Mutating a nanobody against the HicA toxin

The target is the HicA toxin of a toxin-antitoxin system from Alphaproteobacteria: MDHRHRKVLHALFAHPVSGNINFTSVQHMLTELGADIDNRSGARIGVTLKGHTVVFHHAHKTLPVEEVLQVKKFLTDSGIDPADYPV

The starting nanobody, numbered sequentially along its chain: QVQLVESGGGLVQAGGSLRLSCAASGSLSNLYEMGWYRQAPGKQRELVAVIWSSGGTIYADSVEGRSTISSDNAKNTVYLQLSSLKPEDTAVYYCNALLRGPGNPNPFEDYWGQGTQVTVSS

Predicted complex (target, then binder):
């Protein structure tokens, strides 16, 4: 995985939760992890990775804190550990 | 197998308020989220607000601070309270329900209401 996308992955797991993570950077990082992206009306993105599914809402340039928590859970459920992608 | 019925739209003066309601019926056991969207003539349908089954909410920038999405779980009804309305808020407002369908991986299934017109006069 690209070093820029490794930084995005680590930012999603930061404490405290970051409200300054760019939405399209998250989408590109998910694609590099092998996720399937489904564009849905109303600026929604359906994501499938390793048998898990989630929907994110492109409501802002940055990912809302509530959605950061959802992305973090989705990645964990999909078996993604930031420690496997050192920065 | 999900039906959504919107109500509460109408004509209102700028600065006014409206409460939109969306009653959901049918097979709702796999409900992931409900939300409000709007579409003005010649524009794409845009997000207004979403409420997740977990109770979390998201608002579009254009309505943040002027809207509240809430639910009455006993009635399977979602509300959108709009305040400080502007002419730019004029649109057809649509209710959406997003469910997890059967399968592996579980697909998402969208259900849409017929829409309710909101018209804000200056």

All structures and binding outcomes here are computer predictions, not measurements.

Variant 1. Mutating proline 105 to alanine, in the binder's CDR3 loop, gives a predicted interface that is likely worse than that of the starting design. The proline ring rests against the target's Thr48, Gly51 and Thr53, whereas alanine makes no lasting contact. Proline also restricts the backbone, so the mutation may cost both packing and loop shape.

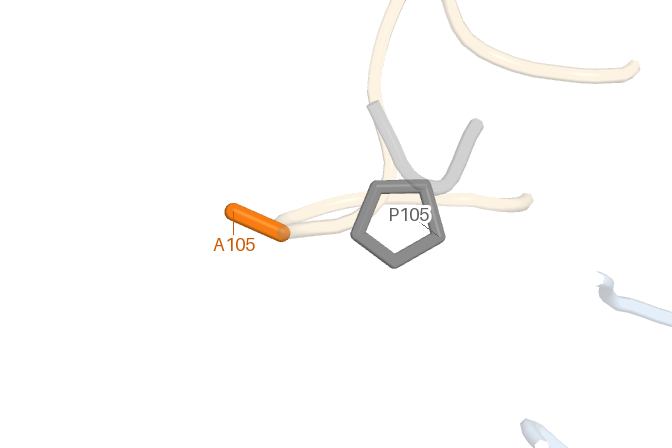
Proline 105 to alanine, with the old binder overlaid on the new pose, the old side chain gray and the new one orange; target residues, blue in other close-ups, are too distant to be drawn. These views use one predicted model apiece and draw its polar contacts as dashes; the text follows the consensus of the predictions, so the two can differ.

Variant 2. This variant changes tyrosine 59 to lysine in CDR2, plus asparagine 106 to threonine, phenylalanine 108 to valine and aspartate 110 to serine in CDR3, and it is expected to bind far less strongly. No reliable pose emerges. Originally, Phe108 covers the target's strand from Thr53 to Val55, and Asp110 forms salt bridges with the target's Arg40 and Arg44. Shrinking one and neutralizing the other could explain the loss, but four simultaneous mutations cannot be separated.

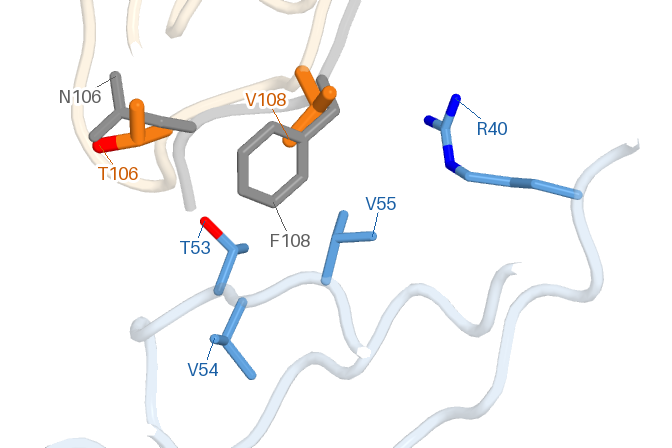
Phenylalanine 108 to valine and asparagine 106 to threonine, overlaid on the earlier pose beside target Arg40, Thr53, Val54 and Val55.

Variant 3. With proline 105 changed to isoleucine, the binder is predicted to bind the target less readily. Although larger and more hydrophobic than alanine, isoleucine also finds no stable contact, and the backbone of neighboring Asn106 loses its hydrogen bond to the target's Thr53. New contacts from the binder's Tyr32 and Pro107 evidently do not compensate. Hydrophobicity alone seems unable to replace the ring.

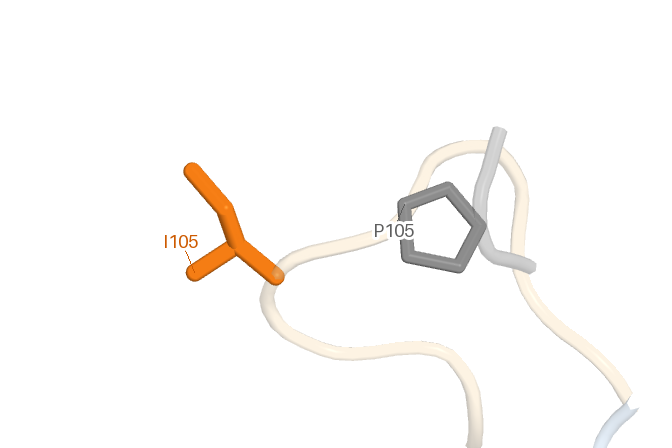
Proline 105 to isoleucine, with the old binder overlaid on the new pose and no target residue near enough to draw.

Variant 4. Changing proline 105 to glycine is predicted to make a poorer binder than the best design so far, which is still the starting one. Glycine forms a backbone-to-backbone hydrogen bond with the target's Gly51, but the ring's packing and the Asn106 bond to target Thr53 both go. Three quite different replacements now suggest that proline's particular shape and stiffness suit this spot.

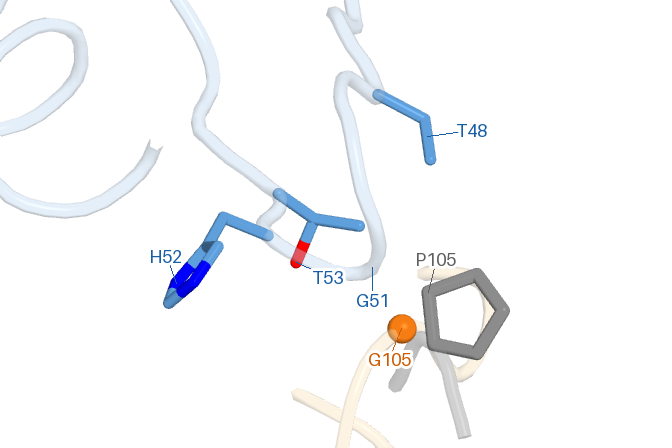
Proline 105 to glycine beside target Thr48, Gly51, His52 and Thr53.

Variant 5. For tyrosine 59 to phenylalanine together with phenylalanine 108 to lysine, the predicted interface is likely worse than that of the best design so far. Position 59 keeps its backbone hydrogen bond to the target's His60. Lys108, however, abandons the target's Thr53, Val54 and Val55, and the binder's Arg100 loses its hydrogen bonds to that threonine. Lysine is the likelier culprit, since a flexible, charged chain makes a poor cover for a largely nonpolar strand.

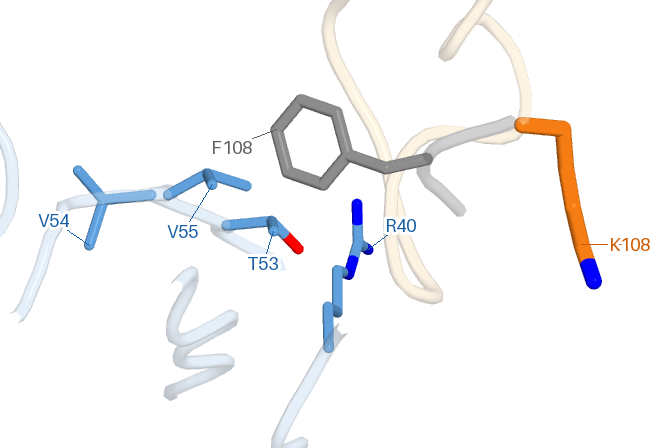
Phenylalanine 108 to lysine beside target Arg40, Thr53, Val54 and Val55.

Variant 6. The tyrosine 59 to lysine variant is expected to bind about as strongly as the best design so far, and it is not adopted. The hydrogen bond to the target's His60 survives because it comes from the binder's backbone, which lysine supplies just as well. This tolerance points to the CDR3 mutations as the trouble in variant 2.

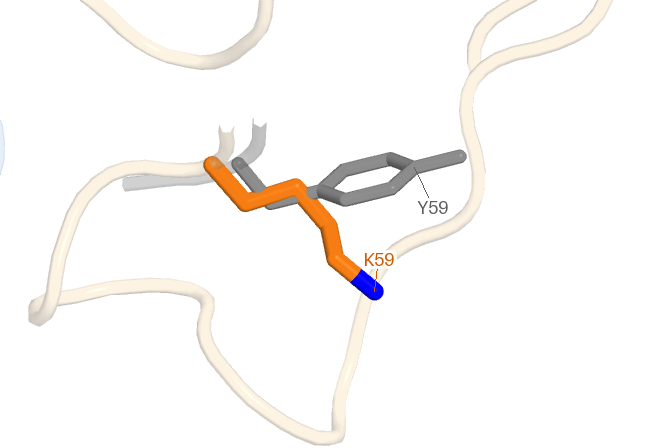
Tyrosine 59 to lysine, with no target residue near enough to draw.

Variant 7. With glycine 56 changed to histidine in CDR2 and asparagine 106 to serine in CDR3, the binder is predicted to bind more readily. Glycine offers the target no steady contact, while histidine reaches Glu66 on a target helix. Ser106 preserves the backbone bond to target Thr53. The added histidine contact is a plausible source of the gain, though neither mutation is tested alone. Both are carried forward.

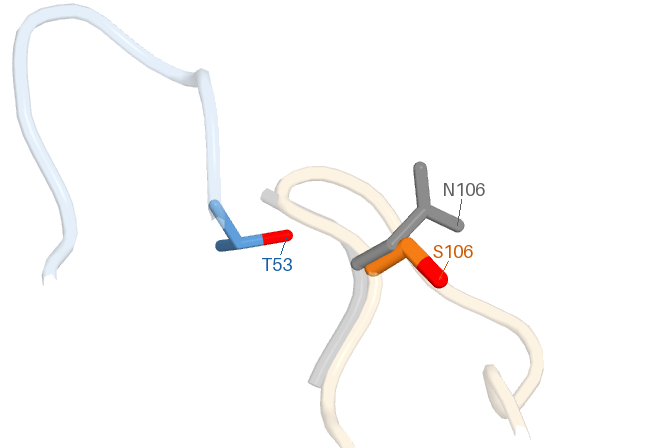
Asparagine 106 to serine beside target Thr53.

Variant 8. Changing serine 106 to threonine gives a binder modelled as on par with the best design so far. The backbone still bonds to the target's Thr53, and although the binder's Pro105 slips off that residue, there is no clear cost. An extra methyl group seems to fit without helping, so serine stays.

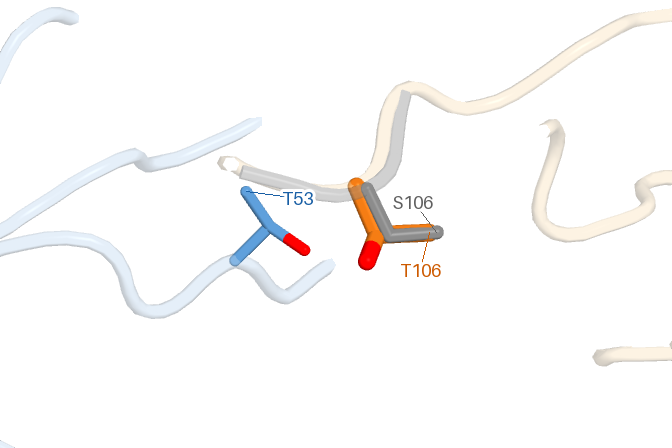
Serine 106 to threonine beside target Thr53.

Variant 9. For serine 106 to phenylalanine, the predicted interface is likely far worse than that of the best design so far. The ring lies against the target's Asp36 to Asp38 and Gly46 to Thr48, but the backbone bond to target Thr53 disappears, and Pro105 leaves the target's Gly51 and Thr53. The bulky group apparently pulls the loop out of place. A side chain can gain contacts while its neighbors lose more valuable ones.

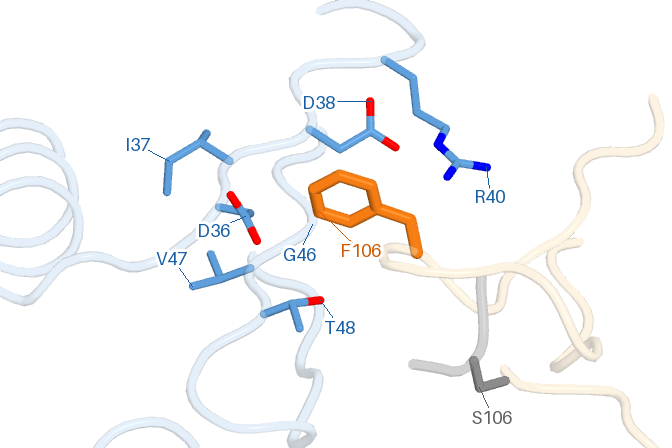
Serine 106 to phenylalanine, with the old binder overlaid on the new pose, near target Asp36 to Asp38, Arg40 and Gly46 to Thr48.

Variant 10. The serine 106 to aspartate variant is predicted to bind less strongly. Its backbone bond to the target's Thr53 remains, so the contacts do not explain the drop. Charge might, because variant 9 shows that this position can approach the target's Asp36 and Asp38, which would repel another carboxylate.

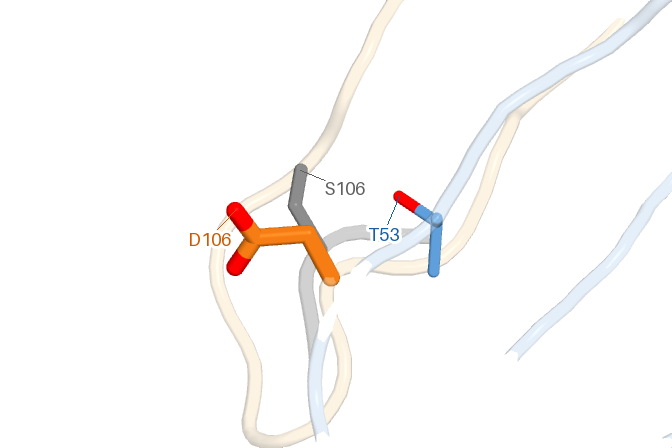
Serine 106 to aspartate beside target Thr53.

Variant 11. With tryptophan 52 changed to leucine, histidine 56 to serine, proline 105 to isoleucine and glutamate 109 to lysine, the binder is predicted to bind far less readily. In CDR2, Trp52 spans the target's His57, Glu66, Glu67 and Gln70, whereas leucine only grazes His57 and Gln70. Ser56 scarcely reaches target Glu66. In CDR3, Ile105 makes only glancing contact, Ser106 loses its bond to target Thr53, and position 109 stays peripheral. The isoleucine is already unfavorable alone, and losing two rings beside the helix probably adds to the damage.

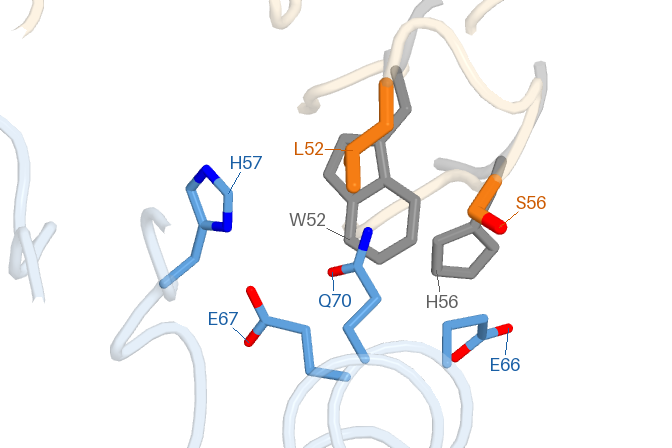
Tryptophan 52 to leucine and histidine 56 to serine beside target His57, Glu66, Glu67 and Gln70.

Variant 12. Changing isoleucine 58 to glutamate, in CDR2, is expected to make a much poorer binder than the best design so far. Isoleucine sits against the target's His57 and Glu67. Glutamate shifts toward the target's Ala59, His60 and Pro64, yet its negative charge remains close to Glu67, and the binder's Leu47 and Asp61 lose packing. Repulsion and the loss of a hydrophobic side chain are both plausible causes.

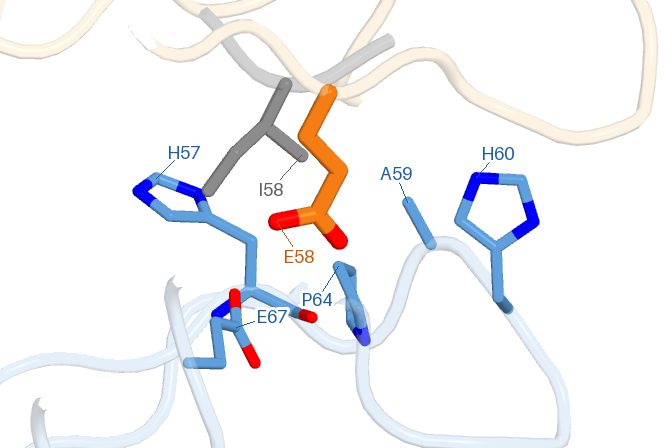
Isoleucine 58 to glutamate beside target His57, Ala59, His60, Pro64 and Glu67.

Variant 13. For glutamate 33 to phenylalanine, in CDR1, the predicted interface is likely better than that of the best design so far. Glutamate hydrogen-bonds to the target's His57, while phenylalanine packs against both His57 and Val55. The binder's framework residue Tyr37 gives up its packing on the target's Gly42 and Arg44 and takes over the hydrogen bond to the histidine. The binder thus appears to gain nonpolar coverage without leaving that polar partner unsatisfied. Phe33 is kept.

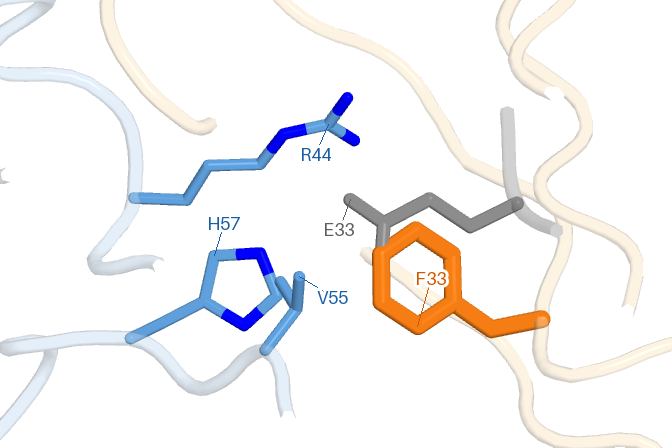
Glutamate 33 to phenylalanine beside target Arg44, Val55 and His57.

Variant 14. The variant combining tryptophan 52 to tyrosine with proline 107 to arginine is expected to bind far less strongly. Tyrosine adds a hydrogen bond to the target's Glu67 and still touches Gln70, but loses tryptophan's packing on Glu66. Elsewhere, the binder's Ser54 loses its bond to that glutamate, and Pro105 leaves target Gly51. Neither proline nor arginine at 107 makes steady contact, so any harm there is probably indirect, through the shape of CDR3.

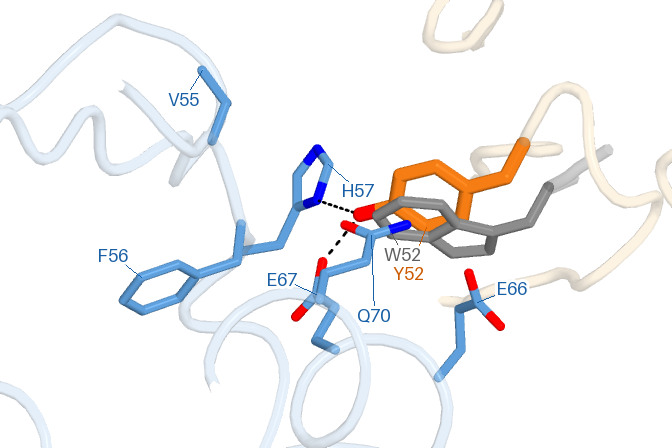
Tryptophan 52 to tyrosine beside target Val55, Phe56, His57, Glu66, Glu67 and Gln70.

Variant 15. With tryptophan 52 changed to tyrosine, serine 53 to alanine, glycine 101 to valine and glutamate 109 to arginine, the binder is predicted to bind more readily. Tyr52 now packs against the target's Glu66 and Glu67 and hydrogen-bonds to the latter, a sensible use of a ring with a hydroxyl. The other three positions, in CDR2 and CDR3, have no lasting target contact before or after, so their share of the gain is unclear. All four are carried forward. Since tyrosine is acceptable here, Arg107 becomes the stronger suspect in variant 14.

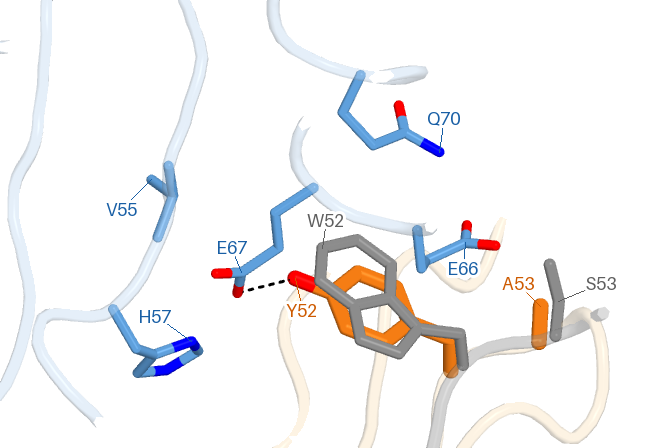
Tryptophan 52 to tyrosine and serine 53 to alanine near target Val55, His57, Glu66, Glu67 and Gln70.

Variant 16. Changing threonine 57 to proline, in CDR2, is predicted to make a better binder than the best design so far. Neither residue steadily touches the target, and neighboring Ile58 actually loses contact with target Glu67, so contacts do not account for the improvement. Proline may hold the loop in a useful shape. It is kept.

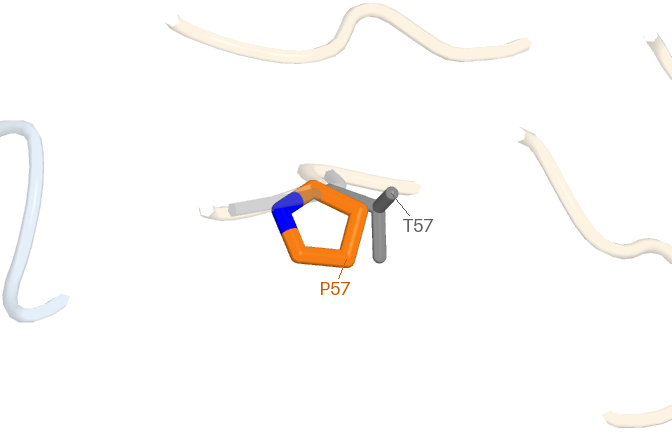
Threonine 57 to proline, with no target residue near enough to draw.

Variant 17. For tyrosine 32 to tryptophan, phenylalanine 33 to serine, proline 105 to methionine and aspartate 110 to tyrosine together, the predicted interface is likely far worse than that of the best design so far. The variant has no dependable pose. Beforehand, Tyr32 hydrogen-bonds to the backbone of target Val55 and touches Gln70, Phe33 covers target Val55 and His57, Pro105 meets target Gly51 and His52, and Asp110 pairs with target Arg44. Disturbing CDR1 and CDR3 together may remove too much support, but no single mutation can be blamed.

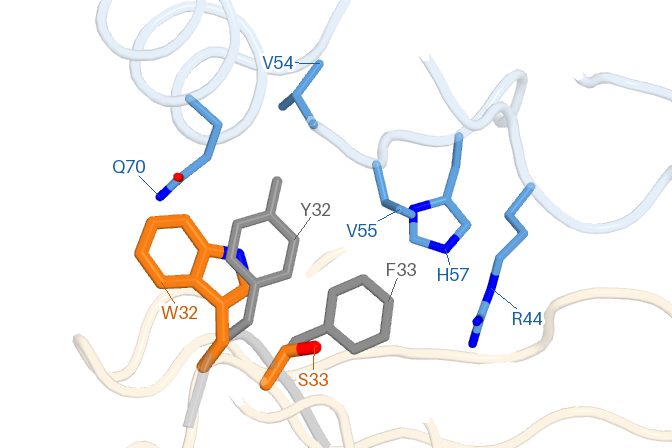
Tyrosine 32 to tryptophan and phenylalanine 33 to serine, overlaid on the earlier pose beside target Arg44, Val54, Val55, His57 and Gln70.

The best design overall is variant 16, which accumulates Phe33, Tyr52, Ala53, His56, Pro57, Val101, Ser106 and Arg109. Its interface is modelled with confidence, and it is predicted to bind far better than the starting nanobody.

Its sequence is: QVQLVESGGGLVQAGGSLRLSCAASGSLSNLYFMGWYRQAPGKQRELVAVIYASGHPIYADSVEGRSTISSDNAKNTVYLQLSSLKPEDTAVYYCNALLRVPGNPSPFRDYWGQGTQVTVSS

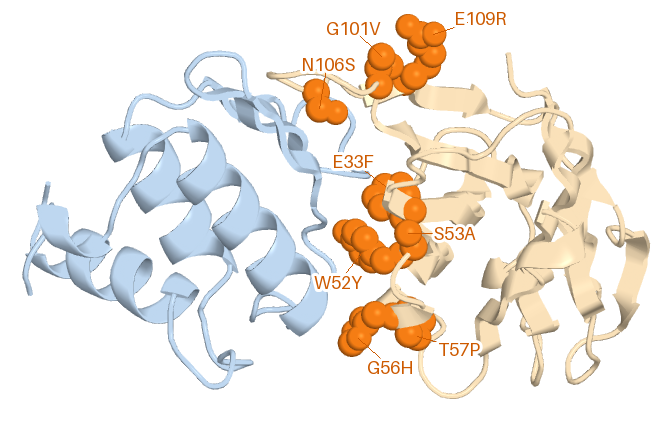
The whole final complex, with the target pale blue, the binder pale orange and the side chains that differ from the start as orange spheres.

The predictions favor a binder that covers the target's Thr53 to His57 stretch with aromatic and nonpolar side chains, here Tyr32, Phe33, Leu98 and Phe108. Hydrogen bonds complete that patch, from the binder's Arg100 to target Thr53 and from its Tyr37 to target His57. Against the target's helical Glu66, Glu67 and Gln70, they favor rings that can also hydrogen-bond, such as Tyr52 and His56, with hydrophobic Ile58 nearby. Asp110 supplies a complementary charge for the target's Arg44, though its contribution is never isolated.

They also favor proline at binder positions 105 and 57, probably at 107 too, and a small, neutral residue at 106. Position 59, which bonds through its backbone, tolerates a very different side chain. The mutations to avoid are negative charge at 58 or 106, a bulky ring at 106 and, on the less certain evidence of combined mutations, small or charged replacements for the aromatic residues at 33, 52 and 108.